Biochemist: How does a small helical binder cover a greasy, aromatic surface bordered by arginines and a glutamate? That is the problem at this site on a putative transcriptional regulator from Mycolicibacterium brisbanense.

The target: MSAYPGIVRAPIPDAGATLAAAMLPRVDELAQVLVDRIRDNIEVYRSDDVVPPDDLYTSCRTNLEFMIRHVAHEPWLDLDAPRQTGRRRAEQGVPLAMVQTAFRHSFACMWEMIVTEAARTDTGHRR

The starting 64-residue minibinder: MKIPEDEEELYEDLKEYLAELKKKYRKKYGDDFVDAILDAMDFVMGDSFKYYFEEQKEIKKKLK

Predicted starting complex, target first:
Amino acid sequence: MSAYPGIVRAPIPDAGATLAAAMLPRVDELAQVLVDRIRDNIEVYRSDDVVPPDDLYTSCRTNLEFMIRHVAHEPWLDLDAPRQTGRRRAEQGVPLAMVQTAFRHSFACMWEMIVTEAARTDTGHRR
Amino acid sequence: MKIPEDEEELYEDLKEYLAELKKKYRKKYGDDFVDAILDAMDFVMGDSFKYYFEEQKEIKKKLK
Repeated sequence: MSAYPGIVRAPIPDAGATLAAAMLPRVDELAQVLVDRIRDNIEVYRSDDVVPPDDLYTSCRTNLEFMIRHVAHEPWLDLDAPRQTGRRRAEQGVPLAMVQTAFRHSFACMWEMIVTEAARTDTGHRR
Repeated sequence: MKIPEDEEELYEDLKEYLAELKKKYRKKYGDDFVDAILDAMDFVMGDSFKYYFEEQKEIKKKLK
């Protein structure tokens, strides 16, 4: 983007895209928050023998990054990663109701992250 | 908690939850933002459930 006056001005990003762009550098940290939320709330996910911690982290990071990039209007090219999550949970013997519950917690947690980021941005905003 | 007898029913419960989230957040954050997030969530959920069911079918074949 050009910073020079009088040159075609870049479109002003919508507020959602701006928040998503601010979250993207933190995606590794935020993915760990998702992992912790899921494990805190769903017993089968606390069993490292059933769902290895790196497997859960990869699923959480992939899904979070996909959402963040989609909201930021950035292309996401690896559409196979969500497919692998479902297959692995079936292979691991995780009951479908628990997979559903994990998605509910994940979606709620993602919204909490977005709301928290919006509040931090507002706090830093000056006239 | 009772496990649903119909896997489609469980998927429909999640879609209903996403509709509730849409209602809750649309007024606060605008349509474009909420729709983008829900589109991504719906994609991840739908693909995950689809491949979960496919793998269950493969497991059942091996048990025969």

Structural biologist: Every structure here is computed, and every binding verdict comes from those models rather than from measurement. The binder offers two helices. The first runs past target Q100, R104 and W111, while the second stretches from target H70 across F103 to R87 and E91. Each candidate makes its swaps in the template, meaning the best binder so far.

Biochemist: Is it true that L14Y with Y17D would leave binding unaffected?

Structural biologist: Yes, essentially, in the prediction. Binder L14 lies against target Q100, F103 and R104, whereas tyrosine reaches F107 instead. Binder Y17 gives up its packing on target R104 and F107, and aspartate forms a salt bridge with R104. Gains and losses may cancel. The template stays.

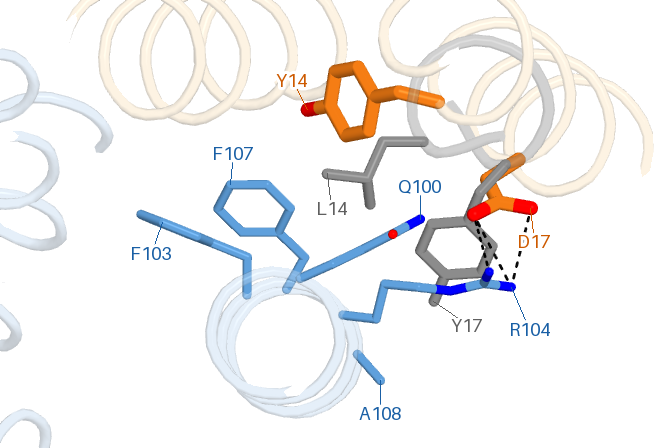
L14Y and Y17D near target Q100, F103, R104 and F107, with old side chains in gray, new ones in orange and target residues in blue. In every panel, a dashed line is a polar contact in that particular model; the description keeps to bonds found in a majority of the models.

Biochemist: Should the L14A and S48I candidate bind worse than the template?

Structural biologist: No, it is predicted to bind about the same, so neither swap is adopted. Alanine at 14 retains only target Q100. Binder S48 hydrogen-bonds to the backbone of target P82 and touches F103; isoleucine, lacking a hydroxyl, rests on P82 and T85 instead.

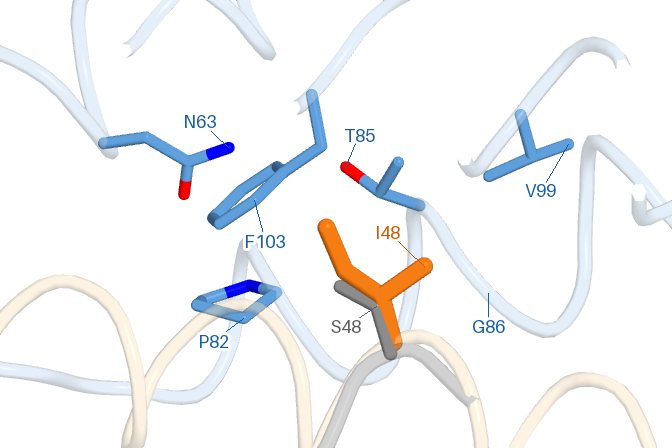
S48I beside target P82, T85 and F103.

Biochemist: D13R with Y52I: keep or toss?

Structural biologist: Toss; predicted binding worsens. The model cannot place this binder reliably, so there are no new contacts to read. In the template, binder D13 only grazes target Q100 and R104. Binder Y52 nestles among target G86, R89, A90, L96 and V99, and hydrogen-bonds to the backbone of V94 and L96. Losing that fit could hurt, but so could putting an arginine near target R104.

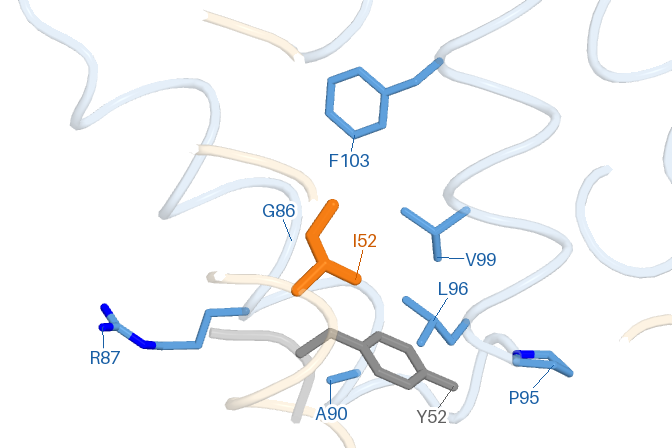
Y52I among target G86, A90, L96 and V99.

Biochemist: Would Y17W with I37V leave binding unchanged?

Structural biologist: Yes, essentially, as modelled. Tryptophan keeps the tyrosine's contacts with target R104 and F107 and adds A108. Valine, a carbon shorter than isoleucine, still meets target V71, W111 and I114. Both preserve the hydrophobic packing, and the template stands.

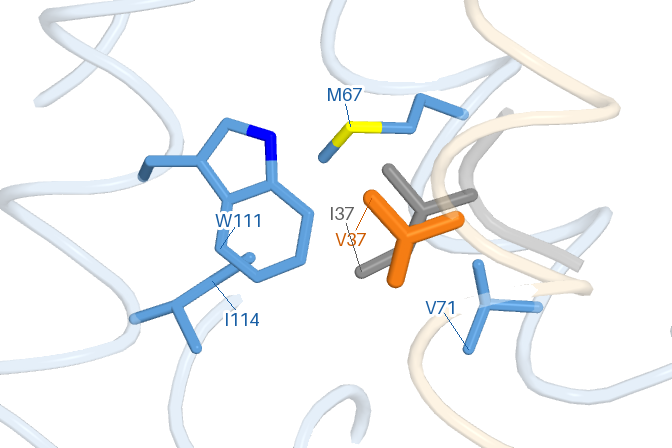
I37V next to target V71, W111 and I114.

Biochemist: Should S48I alone bind worse than the template?

Structural biologist: No, the prediction is about level. The hydrogen bond to target P82 goes, while isoleucine packs against P82, T85 and F103. In this background the extra nonpolar contact may pay for the lost bond. Serine stays.

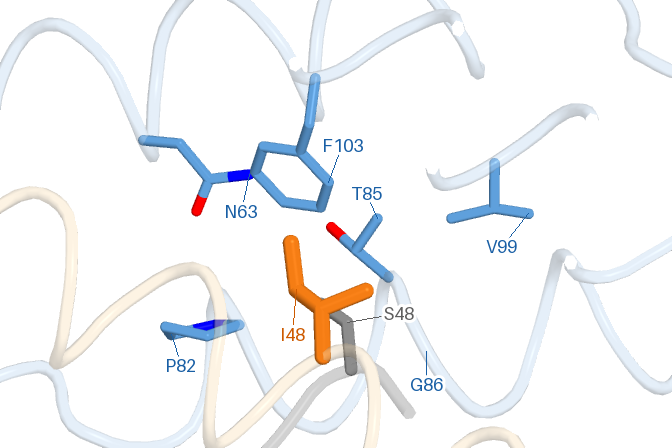
S48I with target P82, T85 and F103.

Biochemist: D47E: keep or toss, for binding?

Structural biologist: Keep; predicted binding improves. Aspartate already touches target R83 and forms a salt bridge with it. Glutamate preserves both and also lies against target P82. Its extra methylene plausibly adds packing without sacrificing the charge pair. E47 enters the template.

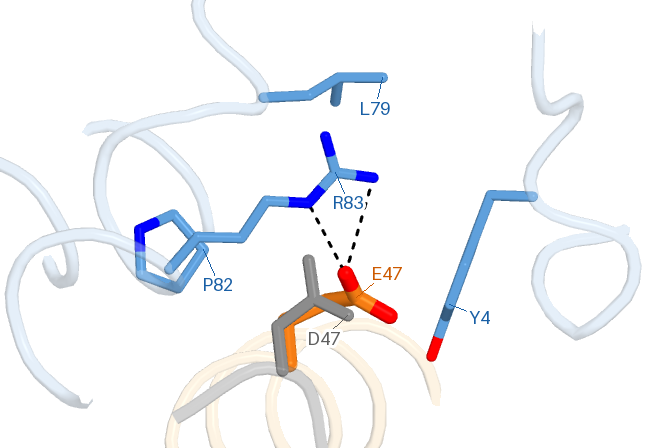
D47E beside target P82 and R83.

Biochemist: Is it true that D39S makes no difference to binding?

Structural biologist: Yes, virtually none is predicted. Aspartate hardly reaches target H70, whereas serine hydrogen-bonds to it. An exposed hydrogen bond competes with water, which may be why it earns so little. The swap is not carried forward.

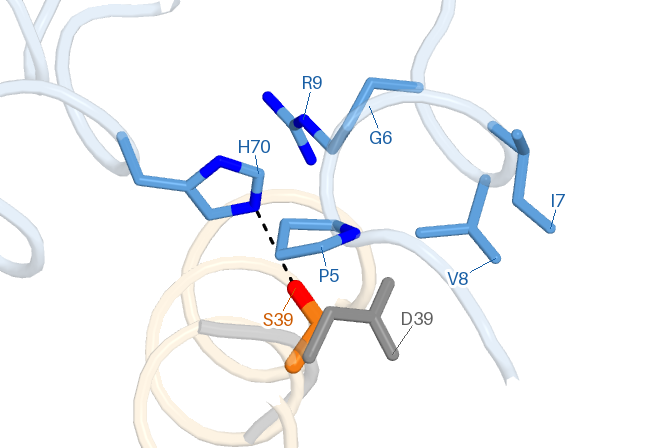
D39S near target H70.

Biochemist: Should L14F weaken binding relative to the template?

Structural biologist: No, it should bind about equally in the model, and leucine stays. The side chain shifts from target Q100 and R104 to F107, much as tyrosine does. With alanine also tolerated in its pair, position 14 looks permissive.

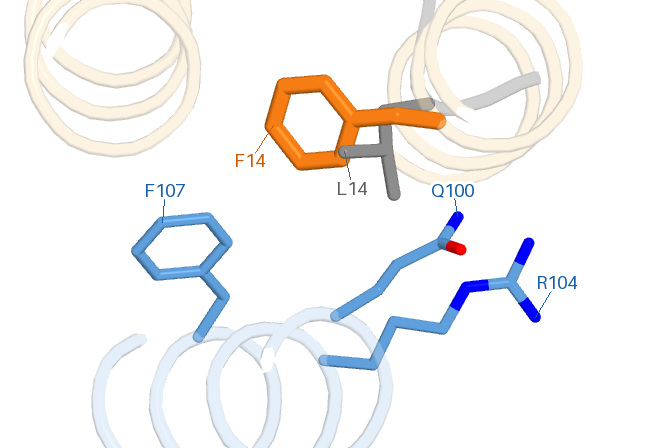
L14F near target Q100, R104 and F107.

Biochemist: Keep or toss M1V with Y52K?

Structural biologist: Toss; predicted binding falls sharply. Neither residue at position 1 makes lasting contact with the target. Lysine at 52 touches only target A90, losing the rest of the tyrosine's pocket and its backbone hydrogen bonds. That makes Y52K the likelier cause, since a flexible, charged chain is a poor substitute for a ring in a largely nonpolar recess.

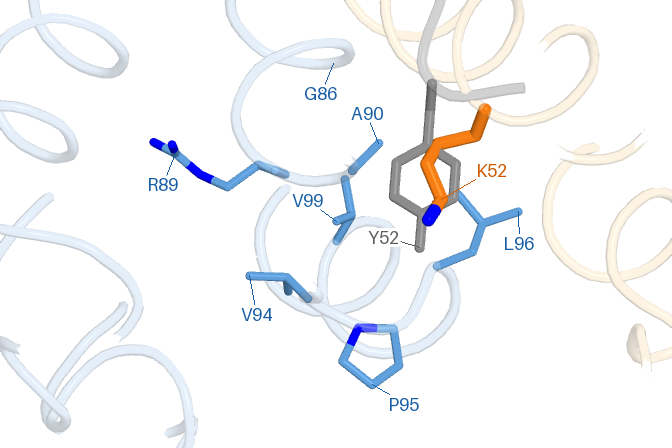
Y52K among target G86, R89, A90, V94, L96 and V99.

Biochemist: Would M45E with Y51E leave binding unaffected?

Structural biologist: No, binding is predicted to rise. Binder M45 touches target F107; glutamate keeps that contact, adds F103 and forms a salt bridge with R104. Binder Y51 lies on target R83 and R87; glutamate still touches R83 and pairs with the charge of R87. Both acids seem to suit this arginine-rich border, though their contributions cannot be separated. Both join the template.

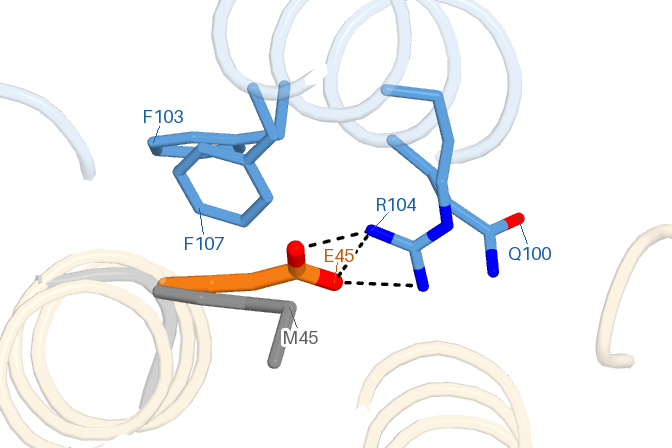
M45E beside target F103, R104 and F107.

Biochemist: Should S48I with Y52N bind worse than this template?

Structural biologist: Yes, far worse by the prediction, so it is dropped. Isoleucine again exchanges the hydrogen bond to target P82 for packing on P82 and T85. Asparagine bonds to the backbone of target G86 and touches G86 and L96, but misses the tyrosine's bonds to V94 and L96. This pair alone cannot apportion the loss.

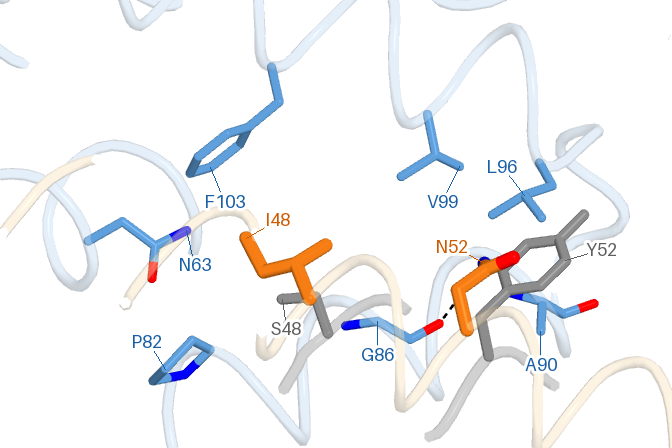
Y52N and S48I near target P82, G86, L96 and F103.

Biochemist: L10H: keep or toss?

Structural biologist: Toss; modelled binding worsens. Leucine rests on target Q100, while histidine finds no stable partner. Nearby, binder D13 loses its hydrogen bond to target Q100 and its salt bridge with R104. The leucine may help seat this end of the first helix.

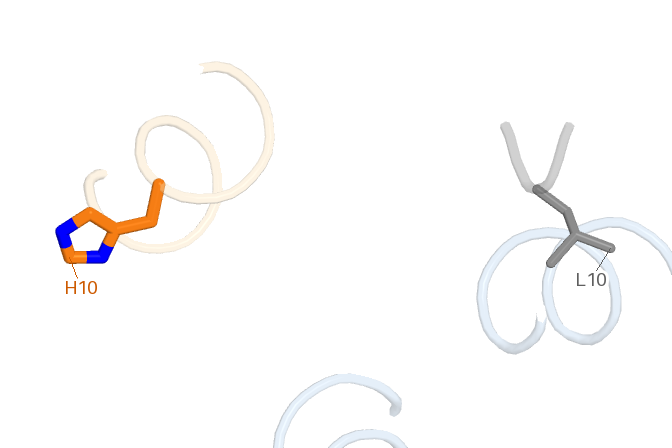
L10H, with the old binder laid onto the new pose and no target residue close enough to draw.

Biochemist: Is it true that Y52N by itself leaves binding intact?

Structural biologist: No, predicted binding drops steeply, and tyrosine stays. Asparagine again bonds to target G86, but loses the packing on R89, A90 and V99 and the backbone bonds to V94 and L96. This isolates position 52. I infer that the pocket needs both the ring's bulk and a polar tip with enough reach, which isoleucine and lysine also fail to combine.

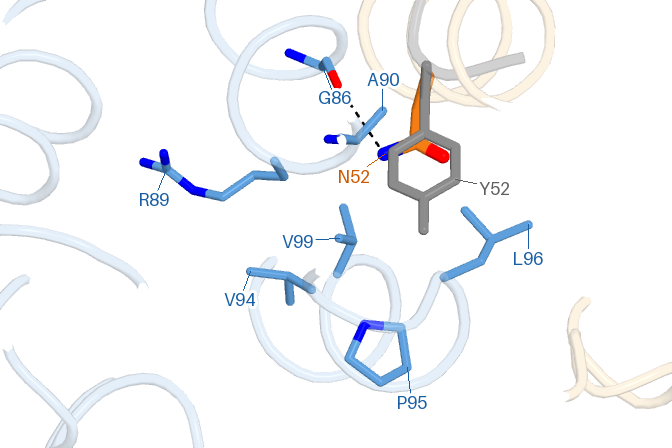
Y52N among target G86, R89, A90, V94, L96 and V99.

Biochemist: Should S48I alone, on the present template, weaken binding?

Structural biologist: Yes, greatly, in the prediction, so it is discarded. Isoleucine packs on target P82, T85 and F103 and forfeits the hydrogen bond, just as when it is neutral in the starting design. Those contacts do not explain the difference. The template now has glutamates at 45, 47 and 51, which may leave less freedom to accommodate a branched side chain.

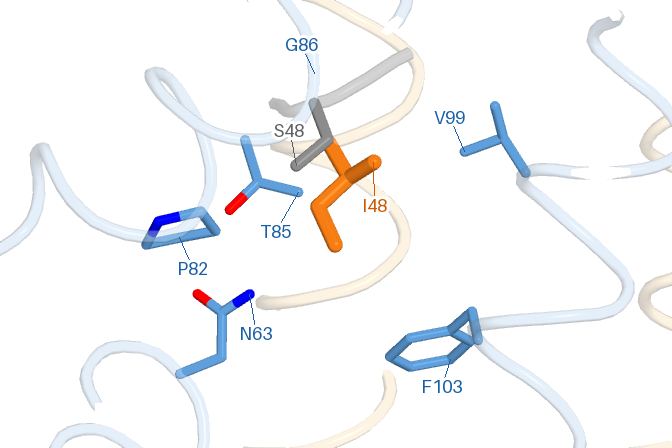
S48I against target P82, T85 and F103.

Biochemist: E45T with E55D: keep or toss?

Structural biologist: Toss; computed binding is much worse. Threonine still touches target F103 and F107 but loses the salt bridge with R104. Aspartate at 55 keeps the glutamate's contacts with target R87, A90 and E91, including the unfavorable closeness to E91's negative charge. The lost bridge is the visible suspect, although both new residues are also poorer helix formers.

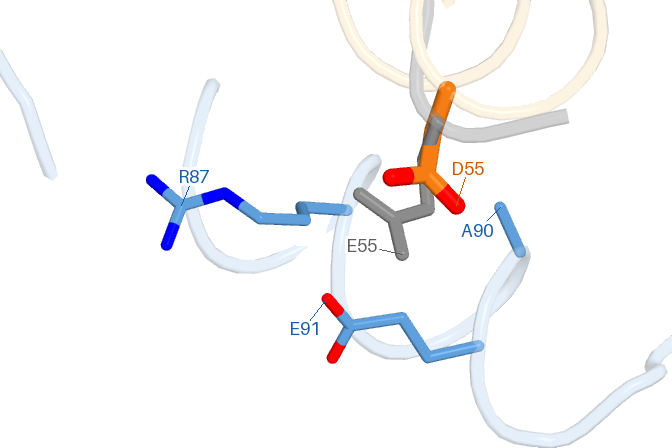
E55D beside target R87, A90 and E91.

Biochemist: Would I3D with Y52N leave binding unaffected?

Structural biologist: No, a large drop is predicted, and the template is unchanged. Binder I3, in the loop before the first helix, touches target A97; aspartate does not hold that contact. Asparagine at 52 meets target G86, A90 and L96 but again lacks the tyrosine's backbone bonds. Since Y52N alone causes a large drop, this says little about position 3.

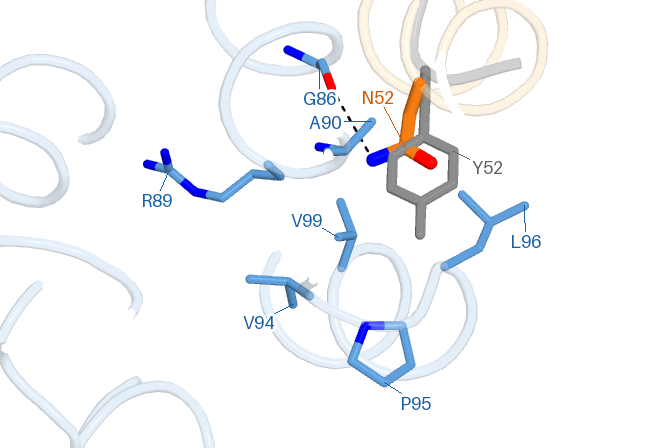
Y52N near target G86, A90, V94 and L96.

Biochemist: Should I37V with E55K bind worse than the template?

Structural biologist: No, it is expected to bind better, and it becomes the template. Valine retains the contacts with target V71, W111 and I114. Lysine turns the repulsion from target E91 into a salt bridge. It now sits near the like charge of target R87, but binder E58 gains a salt bridge with that arginine. The charge reversal is the more plausible source of the gain, though neither swap is seen alone.

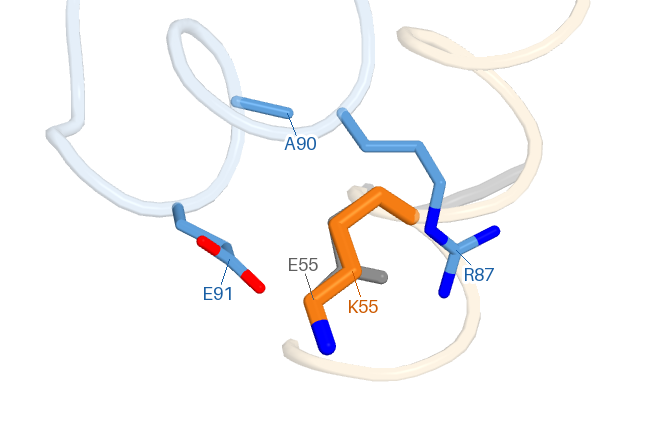
E55K beside target R87, A90 and E91.

Biochemist: L21V with V34A: keep or toss?

Structural biologist: Toss; predicted binding is far weaker. Both original residues press on target W111. Valine at 21 still reaches it, but alanine at 34 does not, and binder Y29 loses its contact with that ring too. Shrinking both side chains probably loosens the cluster around the tryptophan.

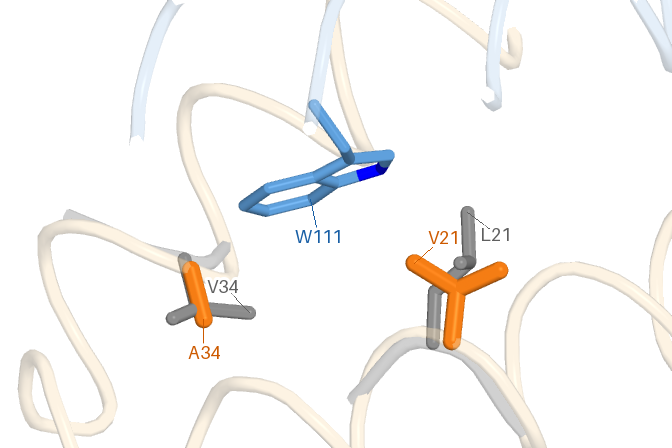
L21V and V34A around target W111.

Biochemist: Which design comes out best overall?

Structural biologist: The one carrying I37V, M45E, D47E, Y51E and E55K. Its interface is modelled with confidence, and it is predicted to bind far better than the start.

Its sequence: MKIPEDEEELYEDLKEYLAELKKKYRKKYGDDFVDAVLDAMDFVEGESFKEYFEKQKEIKKKLK

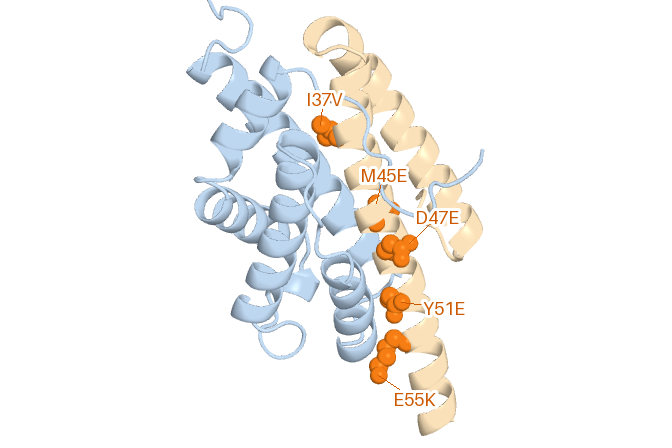
The whole final complex, with the target in pale blue, the binder in pale orange and the side chains that differ from the start as orange spheres.

Biochemist: So what does this target want from a binder?

Structural biologist: The predictions favor a tyrosine at binder position 52, filling the pocket by target G86, A90, L96 and V99 and bonding to its backbone. They favor hydrophobic cover for target W111 from binder L21, V34 and their neighbors, and leucine at binder position 10. Binder A40, M41, F43, V44 and F49 cover the nonpolar middle around target F66, F103 and F107, though no swap probes them.

Along the border, the models prefer matched charges: binder glutamates at 45, 47 and 51 facing target R104, R83 and R87, and lysine at 55 facing target E91. Of these, only E47 is shown to help by itself. Binder positions 14, 17 and 39 appear to have latitude. The predictions argue against replacing binder Y52, putting histidine at 10, trimming 21 and 34 together, or shortening 45 and 55 together. They also argue against isoleucine in place of binder S48 once the surrounding glutamates are present.